The target is a pyocin activator PrtN family protein from an unclassified Endozoicomonas.

Target sequence: MDITFALLARYKSPFVALEEVCEDFFKVSPRKTKLLVASGEFPIPVTRTTSSQKAPYLIKVDDLAKYLDECYASSRDEWERVNRLR

Starting minibinder sequence: SMKAQIVLNFFLAASESLMELMRNTPLSRRQLRYVRSFLEMMKRVPGMPPERVAEFRRVFEEEEARAAARFGDTGEDD

Backbone model:
């Protein structure tokens, strides 16, 4: 919820192209990202609208938001360990 | 770490989109609550440049003030 609005404001759709996500967040080439999807190593579920090999991969904004929430929590946890205790 | 970098990249990119939205579109009370929540999370992102937070806060506060005038004039909640 907290970041879902921001994602919808940016993409204006409940689905976003894998290419856009890579450009925005992962900073990894679309080619490398497609290889990770094919190997089952990409951390967010992806889908295609058709069976064509040229069909774009899509990511559901809800799934993207969940992944980003996990990354936020993880980055905060790491930061707090370094800065709060020692 | 890769996750920390992804988070930073997300908040940087999303904040620009939200600022553009606020500059061009009146927001409802509900939408302003979402943007407020986003700002509070943004402030806590490791590596977030303070100047980006300041810019976002300024744009948000300007829309918040415009919204207060709209809500007072109409008396409507969203």
């Amino acid at each position: 919820m907290d970041i879902t609005f921001a994602l919808l404001a940016r993409y204006k759709s409940p689905f976003v192209a894998l290419e856009e996500v890579c450009e925005d967040f992962f900073k990894v080439s679309p080619r490398k990202t497609k290889l990770l999807v094919a190997s089952g190593e990409f951390p967010i579920p992806v889908t295609r609208t058709t069976s064509s090999q040229k069909a774009p991969y899509l990511i559901k904004v809800d799934d993207l938001a969940k992944y980003l929430d996990e990354c936020y929590a993880s980055s905060r946890d790491e930061w707090e360990r370094v800065n709060r205790l020692r | 770490s890769m996750k920390a970098q992804i988070v930073l990249n997300f908040f940087l990119a999303a904040s620009e989109s939200l600022m553009e939205l606020m500059r061009n579109t009146p927001l409802s009370r509900r939408q302003l609550r979402y943007v407020r929540s986003f700002l509070e999370m943004m402030k806590r992102v490791p590596g977030m440049p303070p100047e980006r937070v300041a810019e976002f806060r300024r744009v948000f506060e300007e829309e918040e003030a415009r919204a207060a005038a709209r809500f007072g004039d109409t008396g409507e909640d969203d």

All structures and effects described here are computed predictions, not measurements.

The first mutant changes the binder's valine 7 to leucine, serine 17 to glutamine and arginine 44 to isoleucine. In the starting design, the initial template, Val7 rests on target Cys71 and Tyr72, Ser17 hydrogen-bonds to target Arg10, and Arg44 makes a backbone hydrogen bond with target Arg76. The mutant greatly underperforms in silico. It cannot be placed reliably on the target, so the cause remains unresolved.

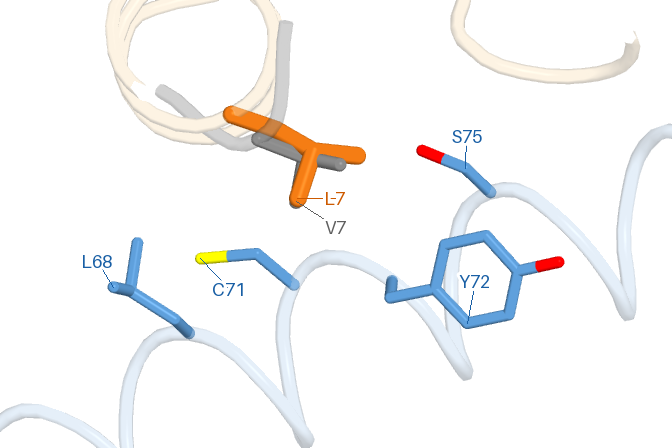
Valine 7 to leucine, with the old side chain gray, the new one orange, and target Leu68, Cys71, Tyr72 and Ser75 blue. These views use one predicted model apiece and draw its polar contacts as dashes; a bond that most other predictions lack is treated as absent in the text.

In helix 2, tyrosine 34 to asparagine and phenylalanine 38 to isoleucine replace two rings, the first touching target Met1 and Phe5, the second target Ala6. The pair is predicted to improve binding, and this mutant becomes the template. Asn34 keeps the Phe5 contact, while Ile38 reaches target Asp2 as well as Ala6. Less bulk may suit this surface, although neither mutation can be credited separately.

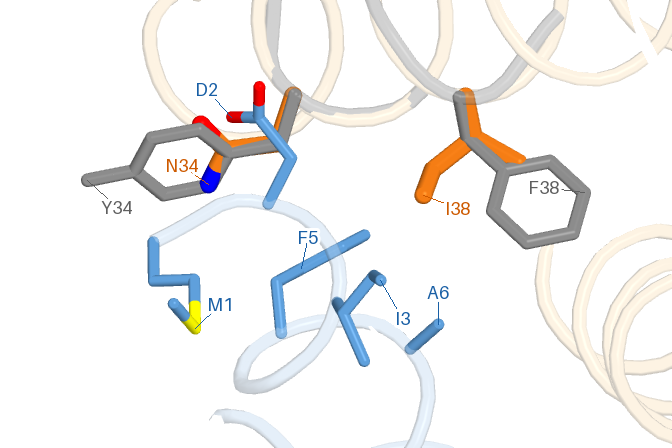
Tyrosine 34 to asparagine and phenylalanine 38 to isoleucine, beside target Met1, Asp2, Phe5 and Ala6.

Isoleucine 6 to tryptophan enlarges a helix 1 residue lying against target Phe26. Binding is predicted to weaken sharply. The indole adds target Tyr67, but the binder loses contacts with target Arg76, Glu78 and Trp79, suggesting that the large ring shifts its seating.

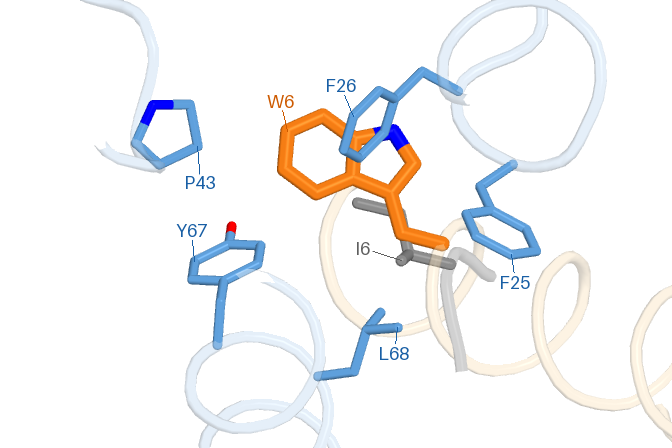
Isoleucine 6 to tryptophan, near target Phe25, Phe26 and Tyr67.

Another helix 1 mutant combines phenylalanine 10 to leucine, phenylalanine 11 to tryptophan and alanine 13 to asparagine. Phe10 sits among target Ile3, Ala6, Leu7, Phe25 and Leu68, Phe11 meets target Tyr72, and the Ala13 backbone hydrogen-bonds to target Arg10. The combination is predicted to impair binding severely. No dependable arrangement emerges, possibly because the hydrophobic packing is disrupted.

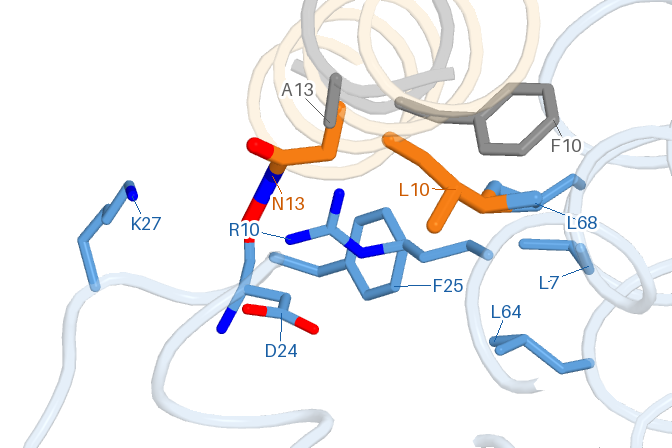
Phenylalanine 10 to leucine and alanine 13 to asparagine, with target Leu7, Arg10, Phe25 and Leu68.

Isoleucine 38 to asparagine puts a polar group where the binder touches target Asp2 and Ala6. Predicted binding is essentially unchanged, and Ile38 stays. Asn38 hydrogen-bonds to the Asp2 backbone, while binder Leu18 and Leu21 regain target Ala6 and Phe5, which may offset the lost packing.

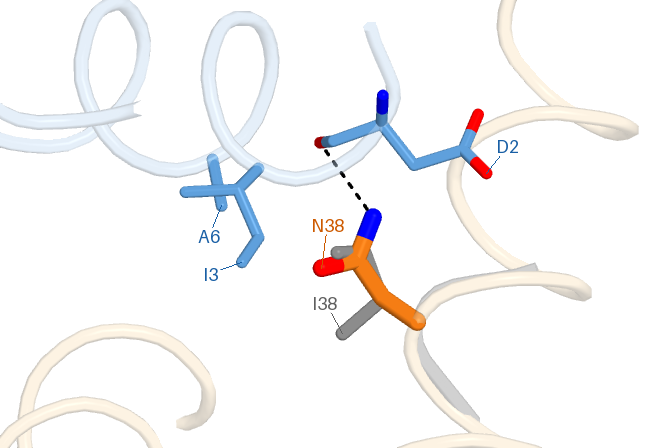
Isoleucine 38 to asparagine, beside target Asp2, Ile3 and Ala6.

Alanine 14 to glycine, serine 37 to threonine and proline 46 to isoleucine come together. Ala14 grazes target Ala6, Ser37 hydrogen-bonds to target Asp2, and the loop residue Pro46 lies against target Trp79. This mutant underperforms by a wide margin in silico. Ile46 retains Trp79, but Gly14 and Thr37 have no stable partners, and backbone hydrogen bonds to target Tyr72 and Arg76 disappear. Lost polar contacts and a more flexible backbone may both contribute.

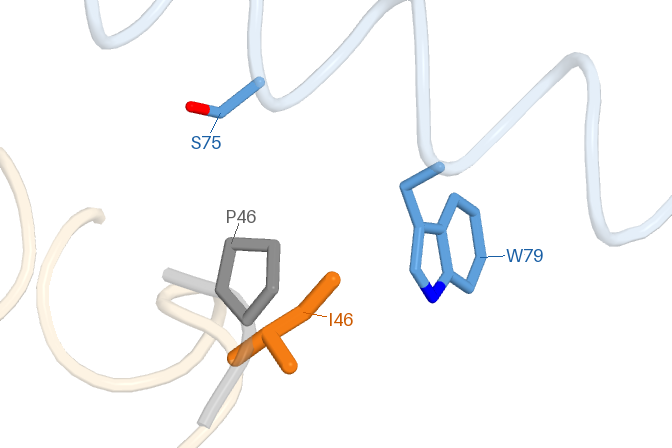
Proline 46 to isoleucine, with target Ser75 and Trp79.

The next mutant carries leucine 21 to glutamine, isoleucine 38 to valine and methionine 41 to isoleucine. Leu21 only brushes target Ala9, Ile38 touches target Asp2 and Ala6, and Met41 spans target Ile3 and Tyr72, with a backbone hydrogen bond to the latter. Together the mutations are predicted to weaken binding. Gln21 remains peripheral, while Val38 and Ile41 both meet target Met1, and position 41 loses Ile3 and its hydrogen bond. The shorter, branched side chains may seat helix 2 differently.

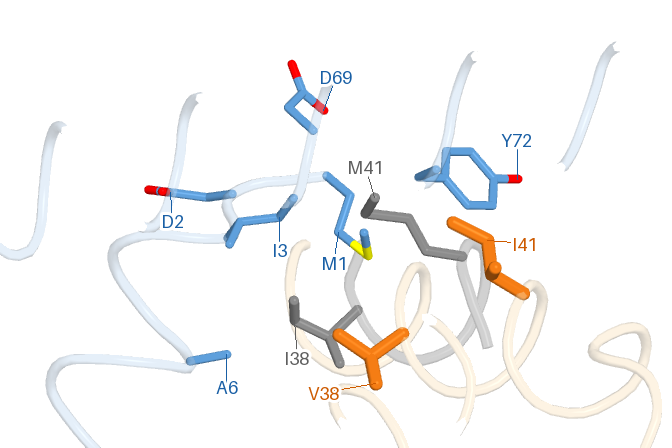
Methionine 41 to isoleucine and isoleucine 38 to valine, near target Met1, Asp2, Ile3 and Tyr72.

Phenylalanine 10 to leucine is then made alone, in the pocket lined by target Ile3, Ala6, Leu7, Phe25 and Leu68. It is predicted to impair binding greatly, and the binder has no reliable placement. Hydrophobicity is apparently insufficient here: the pocket probably needs the size and flat shape of the ring. This mutation could by itself account for the earlier result of the triple mutant containing it.

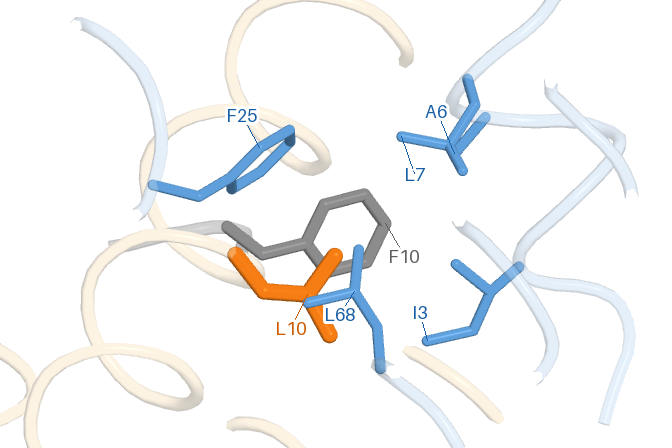
Phenylalanine 10 to leucine, among target Ile3, Ala6, Leu7, Phe25 and Leu68.

Alanine 4 to valine enlarges a binder residue that scarcely reaches target Ser75. The mutant matches the template in silico and is not kept. Val4 sits more fully against Ser75, but losses at target Arg76, Glu78 and Trp79 may cancel any benefit.

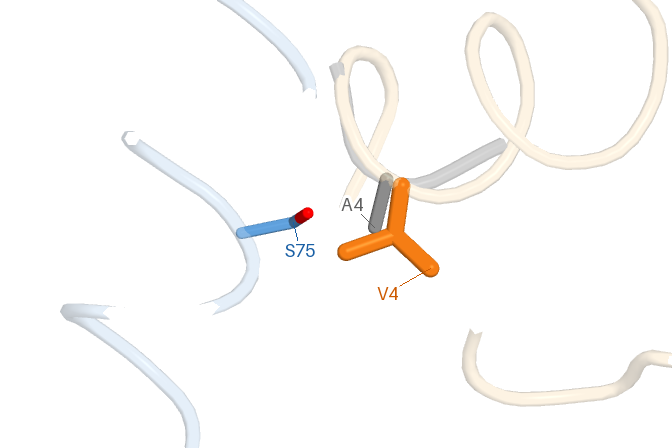
Alanine 4 to valine, next to target Ser75.

Lysine 3 to arginine alters a contact with target Cys71, while phenylalanine 10 to tyrosine adds a hydroxyl to the ring in the hydrophobic pocket. The pair underperforms in silico. Arg3 gains a hydrogen bond to target Ser74, but Tyr10 loses target Ala6, and helix 2 gives up contacts with target Phe5, Ala6 and Tyr72. Burying a hydroxyl among nonpolar groups is a plausible cost.

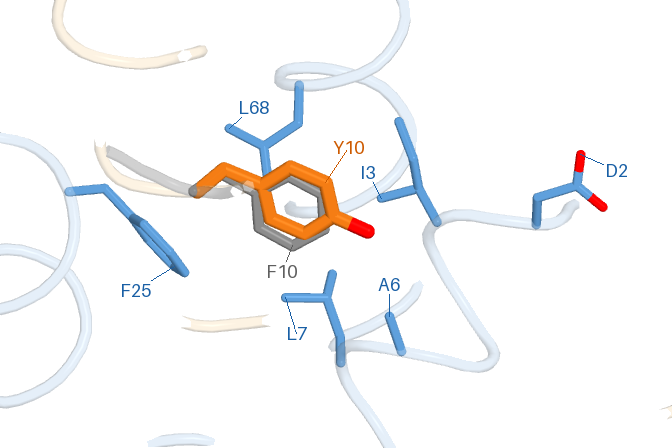
Phenylalanine 10 to tyrosine, among target Ile3, Leu7, Phe25 and Leu68.

Methionine 41 to arginine introduces a charge where helix 2 meets target Ile3 and Tyr72. The mutation is predicted to strengthen binding and is carried forward. Arg41 preserves the packing and the backbone hydrogen bond while adding salt bridges to target Asp2 and Asp69. Its long aliphatic stem seems to stand in for methionine, leaving the charged tip free to reach both carboxylates.

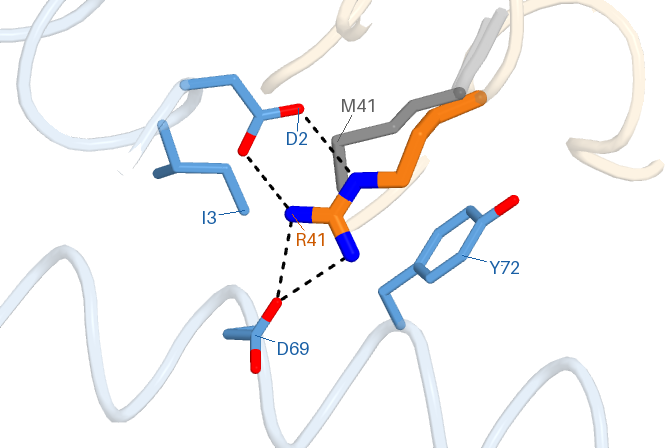
Methionine 41 to arginine, with target Asp2, Ile3, Asp69 and Tyr72.

On this new template, arginine 58 to alanine trims a helix 3 residue with no lasting target contact. Predicted binding stays about level, so Arg58 remains. The alanine also lacks a partner, consistent with a position outside the interface.

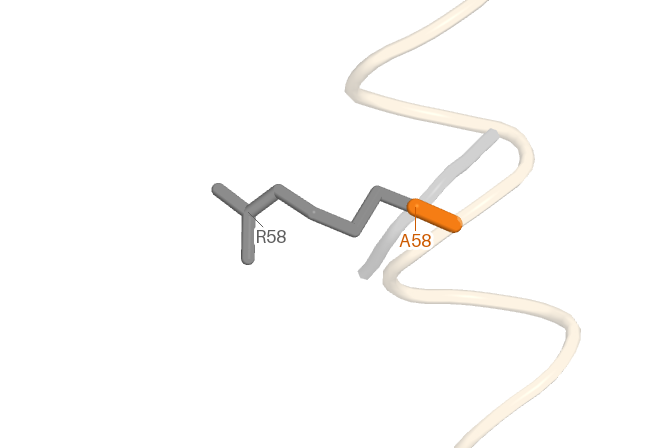
Arginine 58 to alanine, with no target residue close enough to draw.

Leucine 18 to glutamate and glutamine 31 to methionine alter two binder residues touching target Phe5, with Leu18 also covering target Ala6. Binding is predicted to weaken drastically. No trustworthy complex is obtained, but a carboxylate facing this nonpolar patch is a likely liability, even though the two effects are not separated.

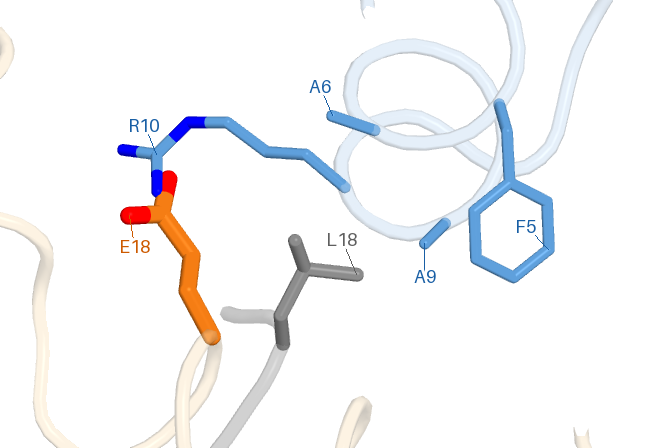
Leucine 18 to glutamate, with the mutant overlaid on the template's pose near target Phe5, Ala6, Ala9 and Arg10.

Glutamate 40 to arginine reverses a charge on helix 2 that has no consistent target partner. The mutant performs much like the template in silico and is set aside. Arg40 makes no stable contact either, which probably explains the indifference.

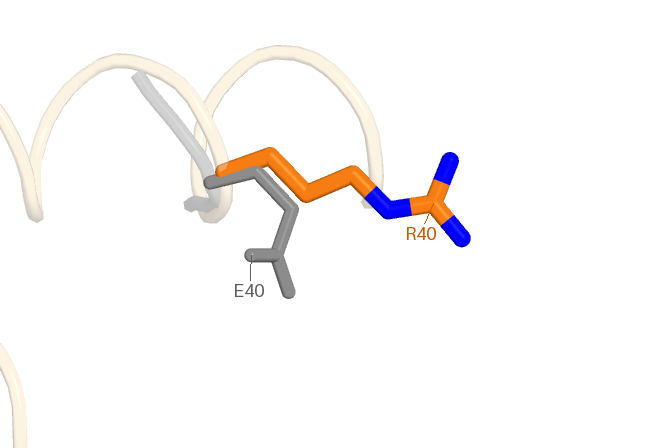
Glutamate 40 to arginine, with no target residue within drawing range.

Asparagine 34 to histidine and isoleucine 38 to phenylalanine return rings to helix 2. Both old residues touch target Asp2, with Asn34 also on target Phe5 and Ile38 on target Ile3 and Ala6. There is no appreciable change in predicted binding, and the template stands. His34 keeps only Phe5, and Phe38 only Ala6. Position 38 thus appears tolerant, hinting that the earlier gain owed more to replacing Tyr34.

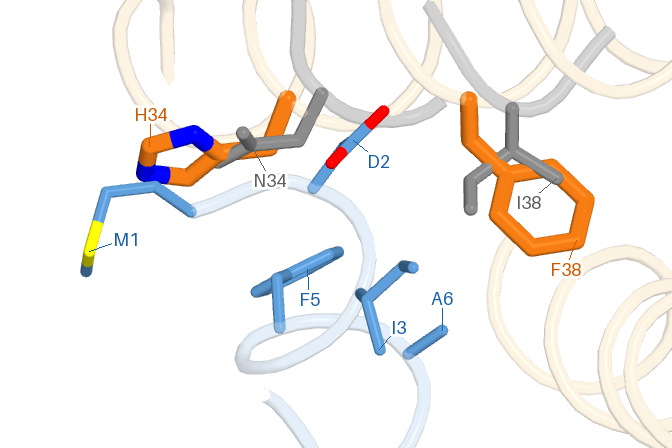
Asparagine 34 to histidine and isoleucine 38 to phenylalanine, beside target Asp2, Ile3, Phe5 and Ala6.

Lysine 3 to valine is paired with asparagine 9 to leucine. Lys3 lies on target Cys71, while Asn9 touches target Phe25 and Lys27 and hydrogen-bonds to the Phe25 backbone. The result is neutral in silico, and neither mutation is retained. Val3 and Leu9 still contact Cys71 and Phe25, so nonpolar packing may compensate for the missing hydrogen bond.

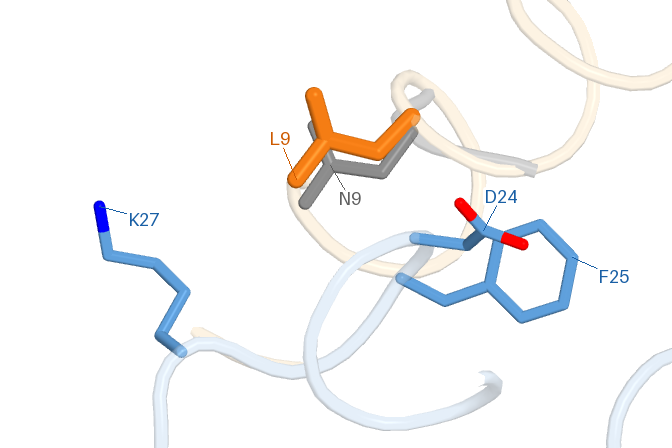
Asparagine 9 to leucine, near target Asp24, Phe25 and Lys27.

Phenylalanine 10 to tyrosine recurs, now with glutamine 31 to valine. In the template, Phe10 contacts target Ile3, Leu7, Phe25 and Leu68, and Gln31 contacts target Phe5. The mutant underperforms heavily in silico. Both new residues keep those partners, and contacts elsewhere are both gained and lost, which leaves the size of the drop unexplained. An unpaired hydroxyl in the pocket would fit both Tyr10 mutants, although neither isolates it.

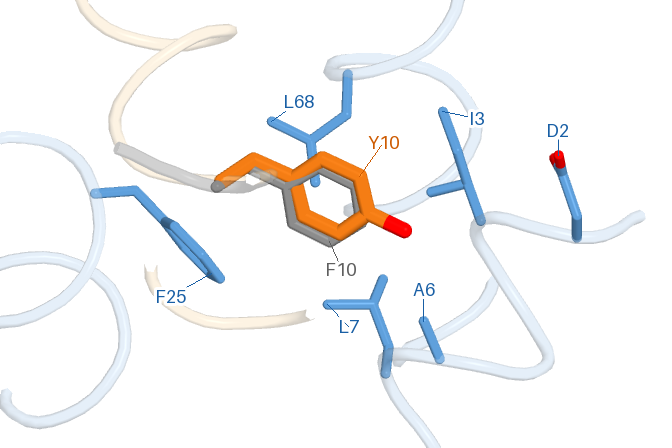
Phenylalanine 10 to tyrosine, surrounded by target Ile3, Ala6, Leu7, Phe25 and Leu68.

Alanine 13 to isoleucine, glutamate 40 to arginine and valine 45 to methionine are combined. Ala13 touches target Phe25 and makes a backbone hydrogen bond to target Arg10, Glu40 has no regular partner, and Val45 rests on target Tyr72. This mutant outperforms the template in silico and replaces it. Ile13 trades the hydrogen bond for packing across target Arg10, Asp24 and Phe25, Met45 stays on Tyr72, and Arg40 just skims that ring. Since Arg40 alone is neutral, the larger side chains at 13 or 45 are the likelier contributors.

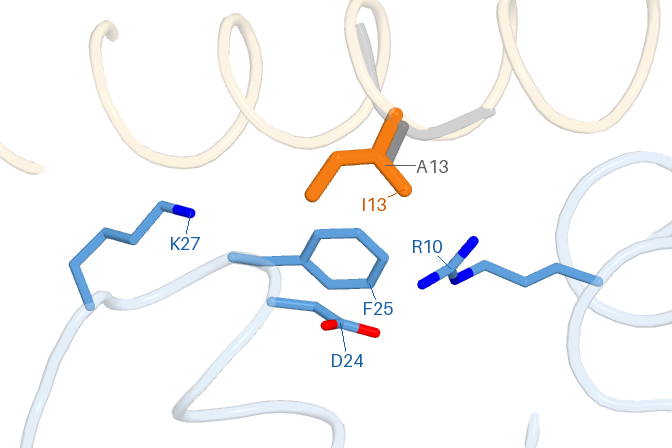
Alanine 13 to isoleucine, with target Arg10, Asp24, Phe25 and Lys27.

The best design overall therefore carries Ile13, Asn34, Ile38, Arg40, Arg41 and Met45, and it far outperforms the starting design in silico, with a confidently predicted interface.

Final sequence: SMKAQIVLNFFLIASESLMELMRNTPLSRRQLRNVRSILRRMKRMPGMPPERVAEFRRVFEEEEARAAARFGDTGEDD

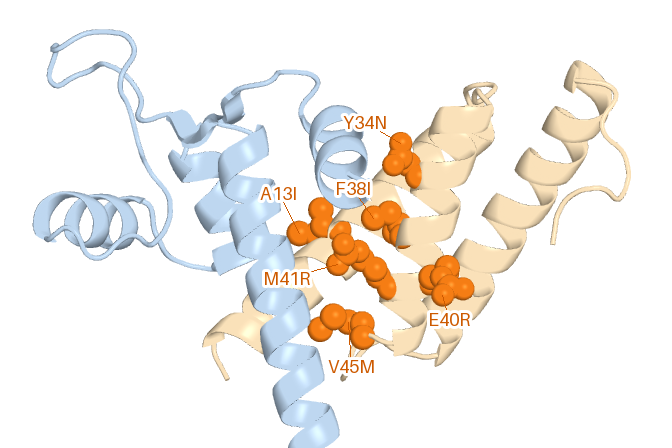
The whole final complex, with the target pale blue, the binder pale orange and side chains that differ from the start as orange spheres.

Against this target, the predictions favor a hydrophobic helix 1 built around phenylalanine at position 10, set among target Ile3, Leu7, Phe25 and Leu68. Moderately sized aliphatic residues flank it, with Ile6 on target Phe26, Ile13 on target Arg10, Asp24 and Phe25, and Leu18 on target Phe5 and Ala6. Binder Val7, Phe11 and Met45 supply nonpolar cover for target Tyr72. On helix 2, the clearest preference is for arginine at 41, which combines packing with salt bridges to target Asp2 and Asp69. The best design also retains hydrogen bonds from Ser37 to target Asp2 and from the Arg44 backbone to target Arg76.

Binder positions 3, 4, 9, 38, 40 and 58 each accept at least one substitution with little predicted effect. The predictions disfavor leucine at 10 and tryptophan at 6 most directly. On the less certain evidence of combined mutations, they also argue against tyrosine at 10, a negative charge at 18, and beta-branched side chains at 37 and 41.